Scientist: A histidine between two cysteines marks this site on an HMA domain-containing protein from Synergistales.

The target is: MPETGKKGGKAIMPLLVFSVPDMSCQHCVKRIREALSRAGVEADVSLETKTITTSANDPELIVRILDDAGYDALRQ

The starting minibinder is: SKSPAEVILDLVADIREIIDEAPGSAFIMMVRLKKRVKKAKAAGAPGIDDAQKAFDDLVALAKEKGIPVEELPP

Predicted starting complex, target first:
């Protein structure tokens, strides 16, 4: 992670990216989005790349939310 | 946090809801679901016999609907 300190007086917070290999259809995407929404997590869910991208800074939470929905999430 | 058997049962229910409108999606989701059933059974997860039964019933339903369940990985 580019780190906590400011660059030119601005903080830089990286996005977390997770690979979700089992995200292979639009119904998969819907189930994943609903699980994330139910947990109050804002995320971009991409079927084309089979990824979740989020500014949330709790990767273990993301993995647990997806596991409860039936999907493996691998932090990139 | 949900147990492995609870996750399996929830996925079975979700697949049943879409199986008529999106049988291709149902098949794809069943491929992954079968892997979770196998993993949970190997681990002796609580409630796995009920989850296995629910998955087997889903496979029978899918077969009845013309989904090529014989193509699911072993």
């Amino acid at each position: 992670m580019p780190e906590t300190g400011k660059k030119g007086g601005k903080a830089i917070m990286p996005l977390l990216v997770f690979s979700v290999p089992d995200m292979s259809c639009q119904h998969c995407v819907k189930r994943i989005r609903e699980a994330l929404s139910r947990a109050g997590v804002e995320a971009d869910v991409s079927l084309e790349t089979k990824t979740i991208t989020t500014s949330a800074n709790d990767p273990e939470l993301i993995v647990r939310i997806l596991d409860d929905a039936g999907y493996d999430a691998l932090r990139q | 946090s949900k147990s492995p058997a609870e996750v399996i049962l929830d996925l079975v229910a979700d697949i049943r809801e879409i199986i008529d409108e999106a049988p291709g999606s149902a098949f794809i989701m069943m491929v992954r679901l079968k892997k979770r059933v196998k993993k949970a059974k190997a681990a002796g997860a609580p409630g796995i016999d009920d989850a296995q039964k629910a998955f087997d019933d889903l496979v029978a339903l899918a077969k009845e609907k013309g989904i090529p369940v014989e193509e699911l990985p072993p």

Colleague: Every structure and binding outcome here is computed, not measured. Substitutions are always in the binder, and each variant is compared with its parent, the best design so far.

Scientist: Do K2→W, I18→M and R36→F together favour binding or disfavour it?

Colleague: They strongly disfavour it in the prediction. In the parent, K2 contacts target D68, I18 rests against target H27, and R36 forms salt bridges with target D67 and D72. Phenylalanine cannot make those bridges, but with three changes and no reliable pose, the cause stays open.

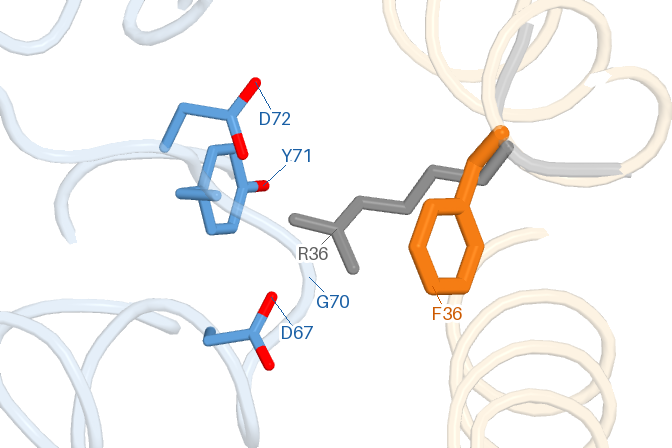
R36→F on the parent's pose, with the old side chain gray, the new orange, and target D67, G70, Y71 and D72 blue. In every panel, a dashed line is a polar contact in that particular model; the text follows the consensus of the predictions, so the two can differ.

Scientist: Can you tell me whether D14→N, A22→R and S25→G improve or worsen binding?

Colleague: They worsen predicted binding greatly. No dependable pose emerges. Removing the charge that pairs with target R31 and the hydroxyl that bonds to target H27 could both contribute.

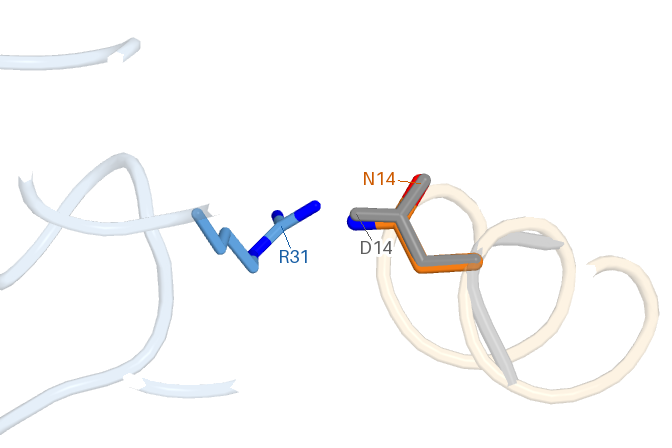
D14→N on the parent's pose, beside target R31.

Scientist: Would you expect I28→K with E71→K to loosen the hold?

Colleague: Yes, the modelled hold loosens sharply. Binder position 28 grazes target D22 instead of S24, while 71 has no lasting contact. The binder shifts, taking its K2 and V7 off target D68 and putting K2 near target R31, where like charges may repel.

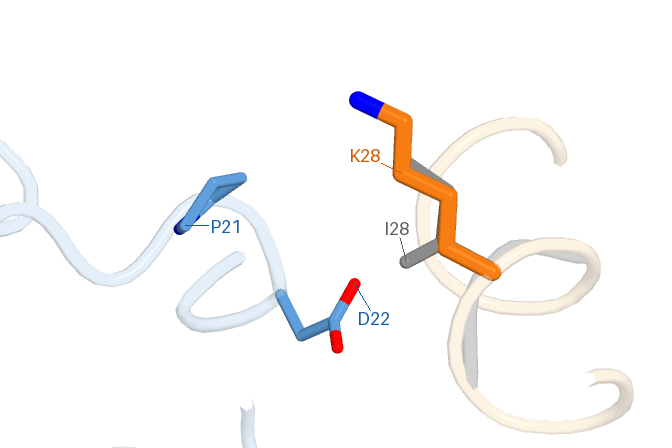
I28→K near target P21 and D22, with the parent laid onto the new pose.

Scientist: Does binding get worse or better with I28→K and L33→A?

Colleague: Most likely neither, by the prediction. Binder K28 hydrogen-bonds to the backbone of target S24, and position 33 stays out of steady contact. Lysine at 28 can evidently be tolerated.

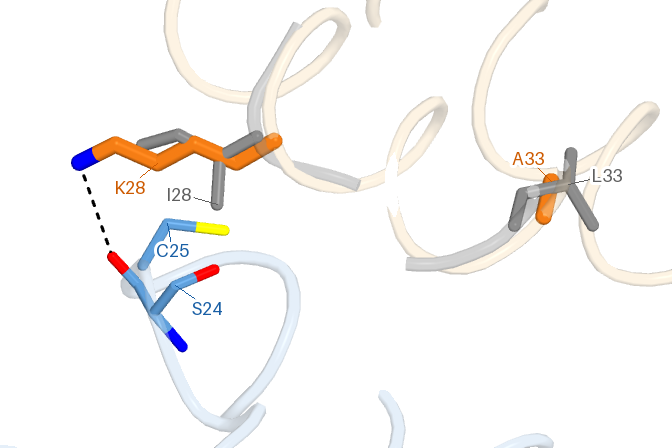
I28→K and L33→A, with target S24 and C25.

Scientist: Do S1→R, D10→Y and E21→S favour binding or disfavour it?

Colleague: Neither, the prediction suggests. Binder R1 only brushes target D68, Y10 meets target A69, and position 21 loses a faint touch on target H27. Binder E17 gains a bridge to target R31 as L11 leaves it, so gains and losses may cancel.

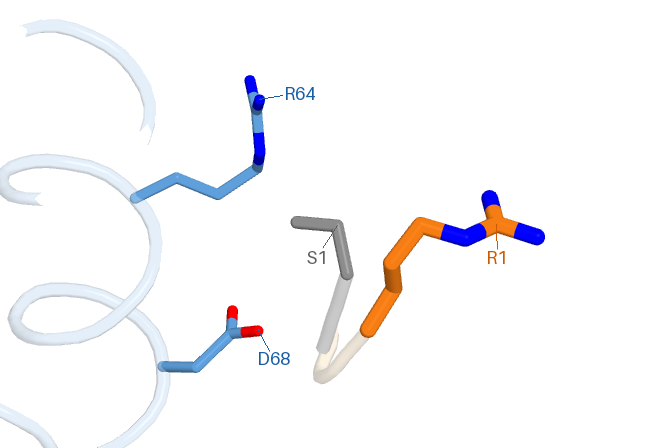
S1→R near target R64 and D68.

Scientist: Do K2→M, L11→H and I18→V improve or worsen binding?

Colleague: They worsen computed binding severely. The original residues lie against target D68, R31 and H27 respectively. A polar ring and a shorter side chain might spoil the first helix's packing, but there is no trustworthy pose to check.

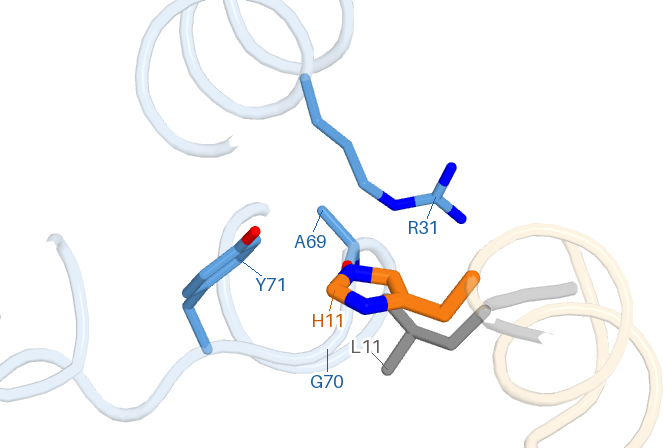
L11→H with target R31, A69, G70 and Y71.

Scientist: Would you expect A22→Y to loosen the hold?

Colleague: Yes, it is predicted to loosen. This loop alanine scarcely reaches target H27, whereas tyrosine packs against it. The added contact doesn't explain the loss.

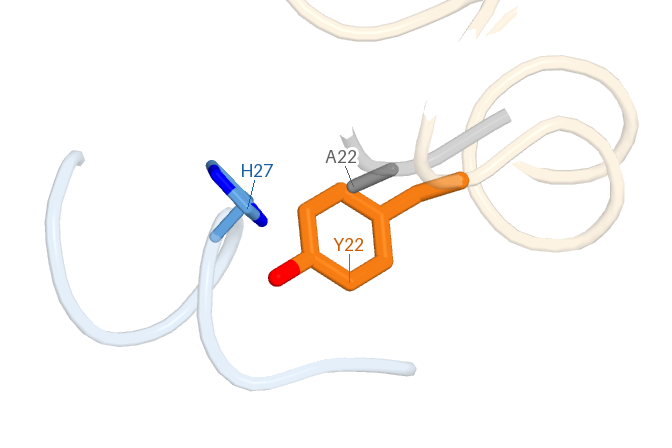
A22→Y beside target H27.

Scientist: Is binding worse or better with K2→Y?

Colleague: Much worse, as modelled. The parent's K2 lies against target D68 and hydrogen-bonds to it through its own backbone. The variant has no convincing placement; perhaps a bulky ring fits this loop poorly.

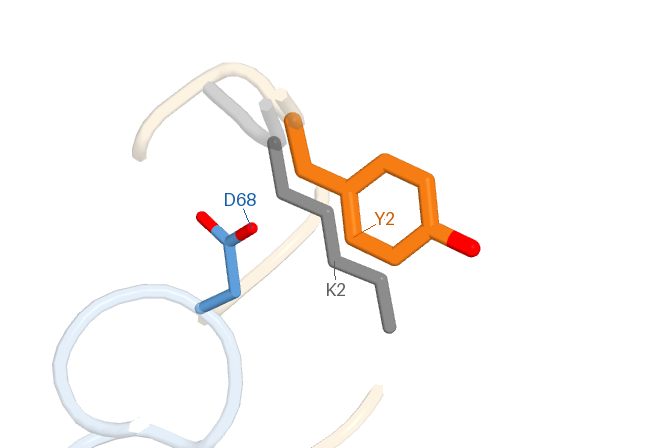
K2→Y on the parent's pose, beside target D68.

Scientist: Does M29→I with R36→H favour binding or disfavour it?

Colleague: It heavily disfavours predicted binding. The pose becomes uncertain. Binder M29 originally skims target C25, H27, C28 and Y71, and histidine lacks arginine's reach and dependable charge for the target's aspartates. Either change could be responsible.

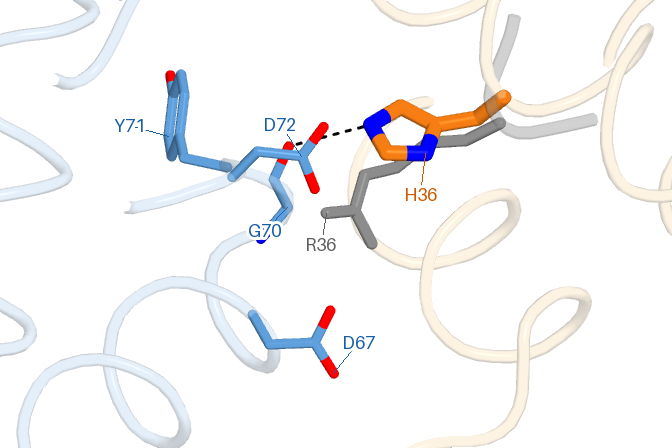
R36→H with target D67, G70, Y71 and D72.

Scientist: Does A22→V with R36→Y improve or worsen binding?

Colleague: It worsens it greatly in the prediction. Binder V22 meets target H27, but Y36 keeps none of arginine's links to target D67, G70 and D72, and binder K2 loses target D68. The missing bridges are a plausible cause, though not an isolated one.

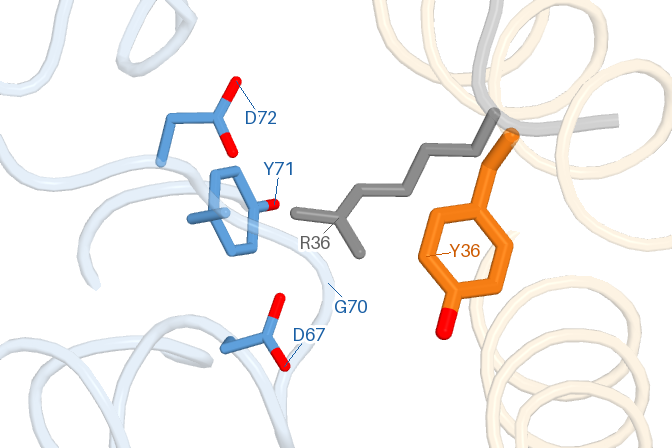
R36→Y with target D67, G70, Y71 and D72.

Scientist: Would D10→G with M29→F loosen the hold?

Colleague: Yes, the expected hold is far looser. Both original residues touch the target only lightly, and no clear pose emerges. Glycine might destabilise the first helix, or phenylalanine might crowd the target's cysteines.

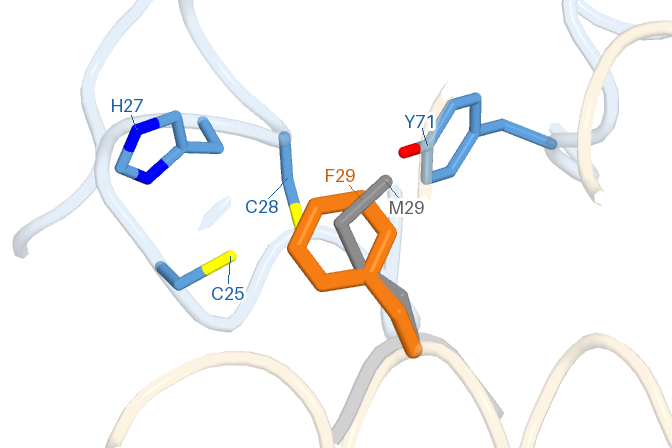
M29→F on the parent's pose, with target C25, H27, C28 and Y71.

Scientist: Does binding get worse or better with D14→E?

Colleague: Better, the prediction says, so this becomes the parent. Glutamate keeps the first helix's salt bridge to target R31 and also packs against that arginine, probably thanks to its extra methylene.

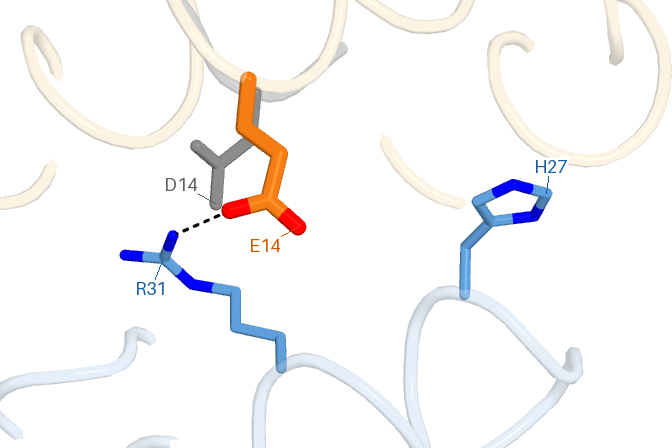
D14→E with target H27 and R31.

Scientist: Does S25→G with R32→K favour binding or disfavour it?

Colleague: It strongly disfavours modelled binding. Glycine loses serine's hydrogen bond to target H27 and most of its packing. Lysine still touches target D22, but loses arginine's bridges to target D22 and D72 and its bond to the G70 backbone. Either loss along the second helix may matter.

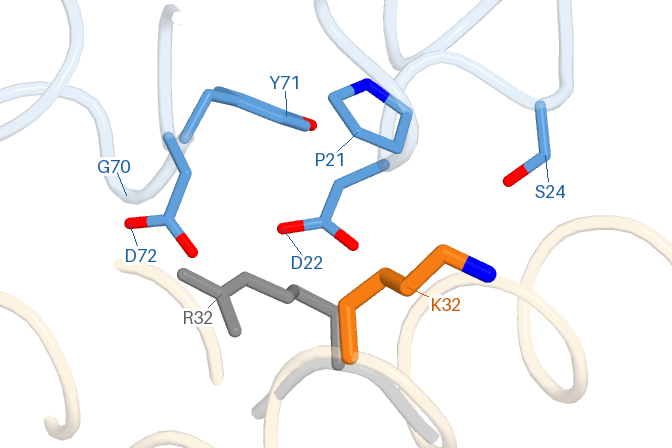
R32→K with target D22, G70, D72 and their neighbours.

Scientist: Does S25→D with E71→K improve or worsen binding?

Colleague: It improves predicted binding greatly, and both substitutions carry forward. Binder D25 keeps serine's contacts with target C25 and H27 and adds a hydrogen bond to the H27 backbone, while binder I28 settles against target C25. A carboxylate plausibly suits the exposed amides where that target helix begins. Binder K71 has no lasting contact, though its contribution isn't separated.

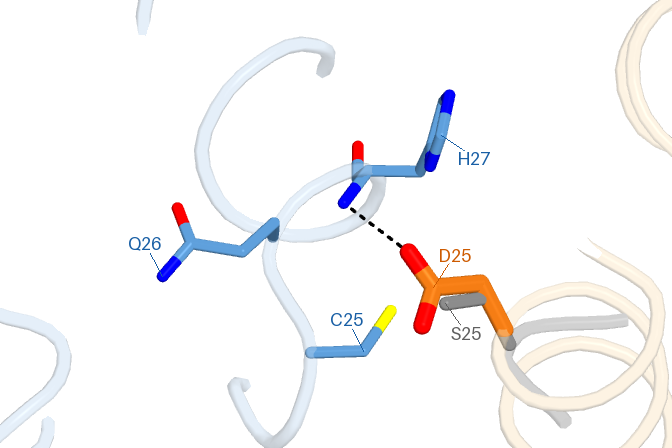
S25→D with target C25, Q26 and H27.

Scientist: Would you expect K2→N to loosen the hold?

Colleague: No, the computed hold is about unchanged, and the parent stays. Asparagine loses the packing against target D68 but keeps the backbone hydrogen bond, suggesting lysine's charge is dispensable here. Binder D10 also gains a bridge to target R31.

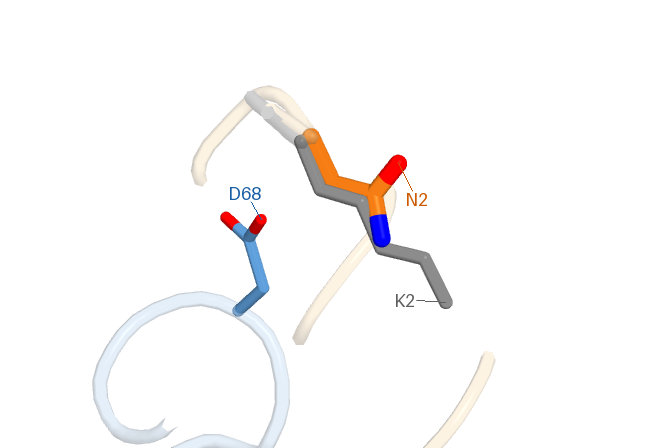
K2→N beside target D68.

Scientist: Is binding worse or better with E14→Y?

Colleague: Most likely neither, as modelled. Tyrosine still lies against target R31 and trades the salt bridge for a hydrogen bond to the backbone of target H27, which may compensate.

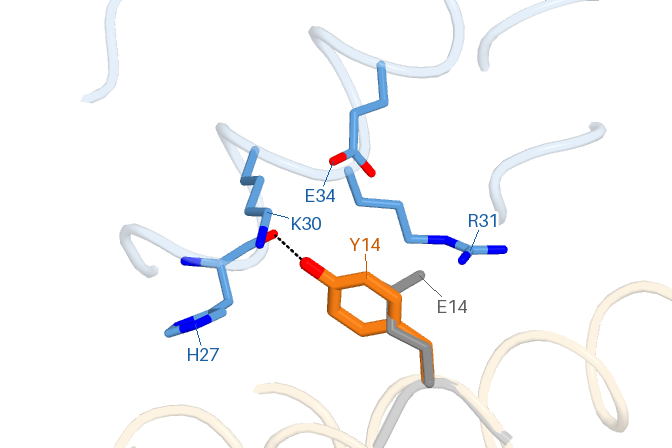
E14→Y with target H27, K30, R31 and E34.

Scientist: Does D10→E favour binding or disfavour it?

Colleague: Neither, it seems from the prediction, so it isn't kept. The longer acid turns a glancing contact with target R31 into a salt bridge, perhaps redundant because binder E14 already pairs there.

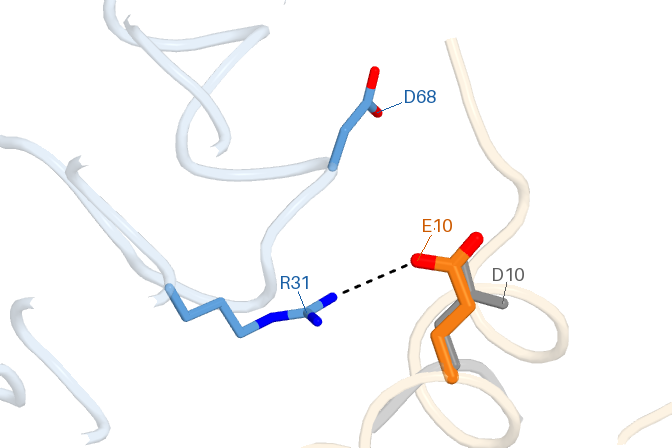
D10→E with target R31 and D68.

Scientist: Do E14→D, I28→K and R32→P improve or worsen binding?

Colleague: They improve predicted binding, and all three enter the parent. Binder D14 keeps its bridge to target R31, and K28 keeps the packing against target S24 and C25. P32 gives up arginine's bridges and sits against target D22 and Y71. Elsewhere, binder K35 bridges to target D22, D10 bridges to target R31, and M29 meets target H27. These gains may offset the losses, but proline usually strains a helix, and no single substitution can take the credit.

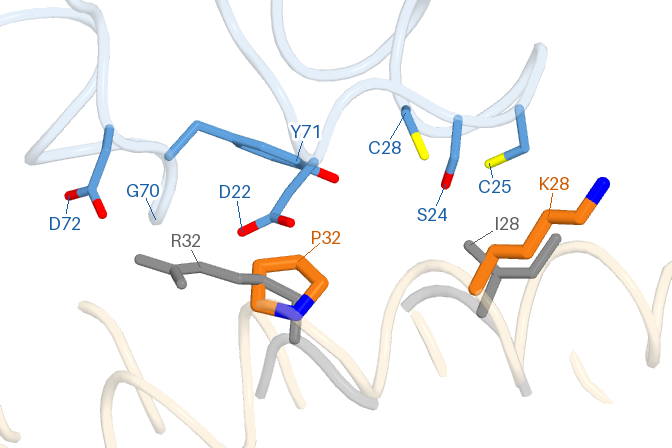
R32→P and I28→K with target D22, S24, C25, Y71 and their neighbours.

Scientist: Would L11→Y, D25→Y and R36→Y loosen the hold?

Colleague: Yes, the predicted hold loosens drastically. No credible pose remains. The tyrosines replace a leucine against target R31, an acid bonded to target H27 and an arginine bridging target D67 and D72, so both bulk and lost charge are suspects.

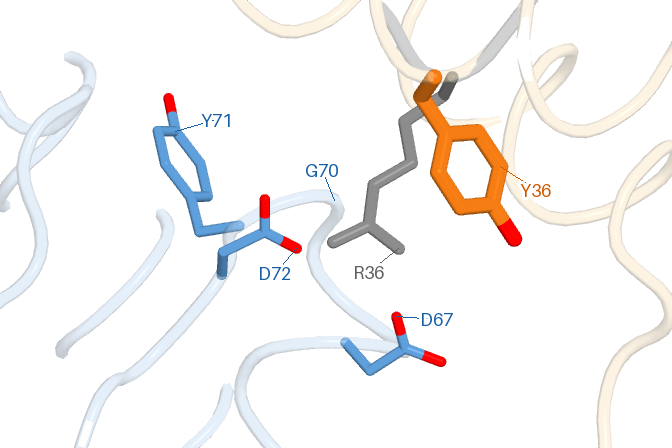
R36→Y on the parent's pose, with target D67, G70, Y71 and D72.

Scientist: Which design comes out best?

Colleague: The one carrying S25→D, I28→K, R32→P and E71→K, with position 14 back to aspartate. It is predicted to bind far better than the start, with a confidently modelled interface.

Its sequence is: SKSPAEVILDLVADIREIIDEAPGDAFKMMVPLKKRVKKAKAAGAPGIDDAQKAFDDLVALAKEKGIPVEKLPP

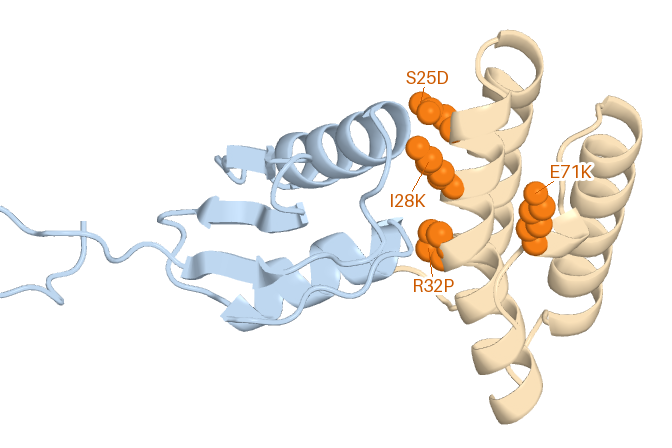
The final complex, with the target pale blue, the binder pale orange and side chains that differ from the start as orange spheres.

Scientist: What does this target want from a binder?

Colleague: The predictions favour designs with aspartate at binder position 25, bonding to target H27, and arginine at 36, bridging target D67 and D72, although neither position is changed alone. Target R31 takes leucine at 11 and an acid at 14, where tyrosine is also tolerated. Binder I18, K28 and M29 line the target's stretch from S24 to H27, and target D22 pairs with a positive side chain, either R32 or, alongside P32, K35.

They disfavour tyrosine at binder positions 2 and 22, and every tested combination that replaces R36, M29 or L11 or puts glycine at 25. Added contact alone does not reliably improve predicted binding, so the pattern to preserve is matched charges and backbone hydrogen bonds, with packing around them.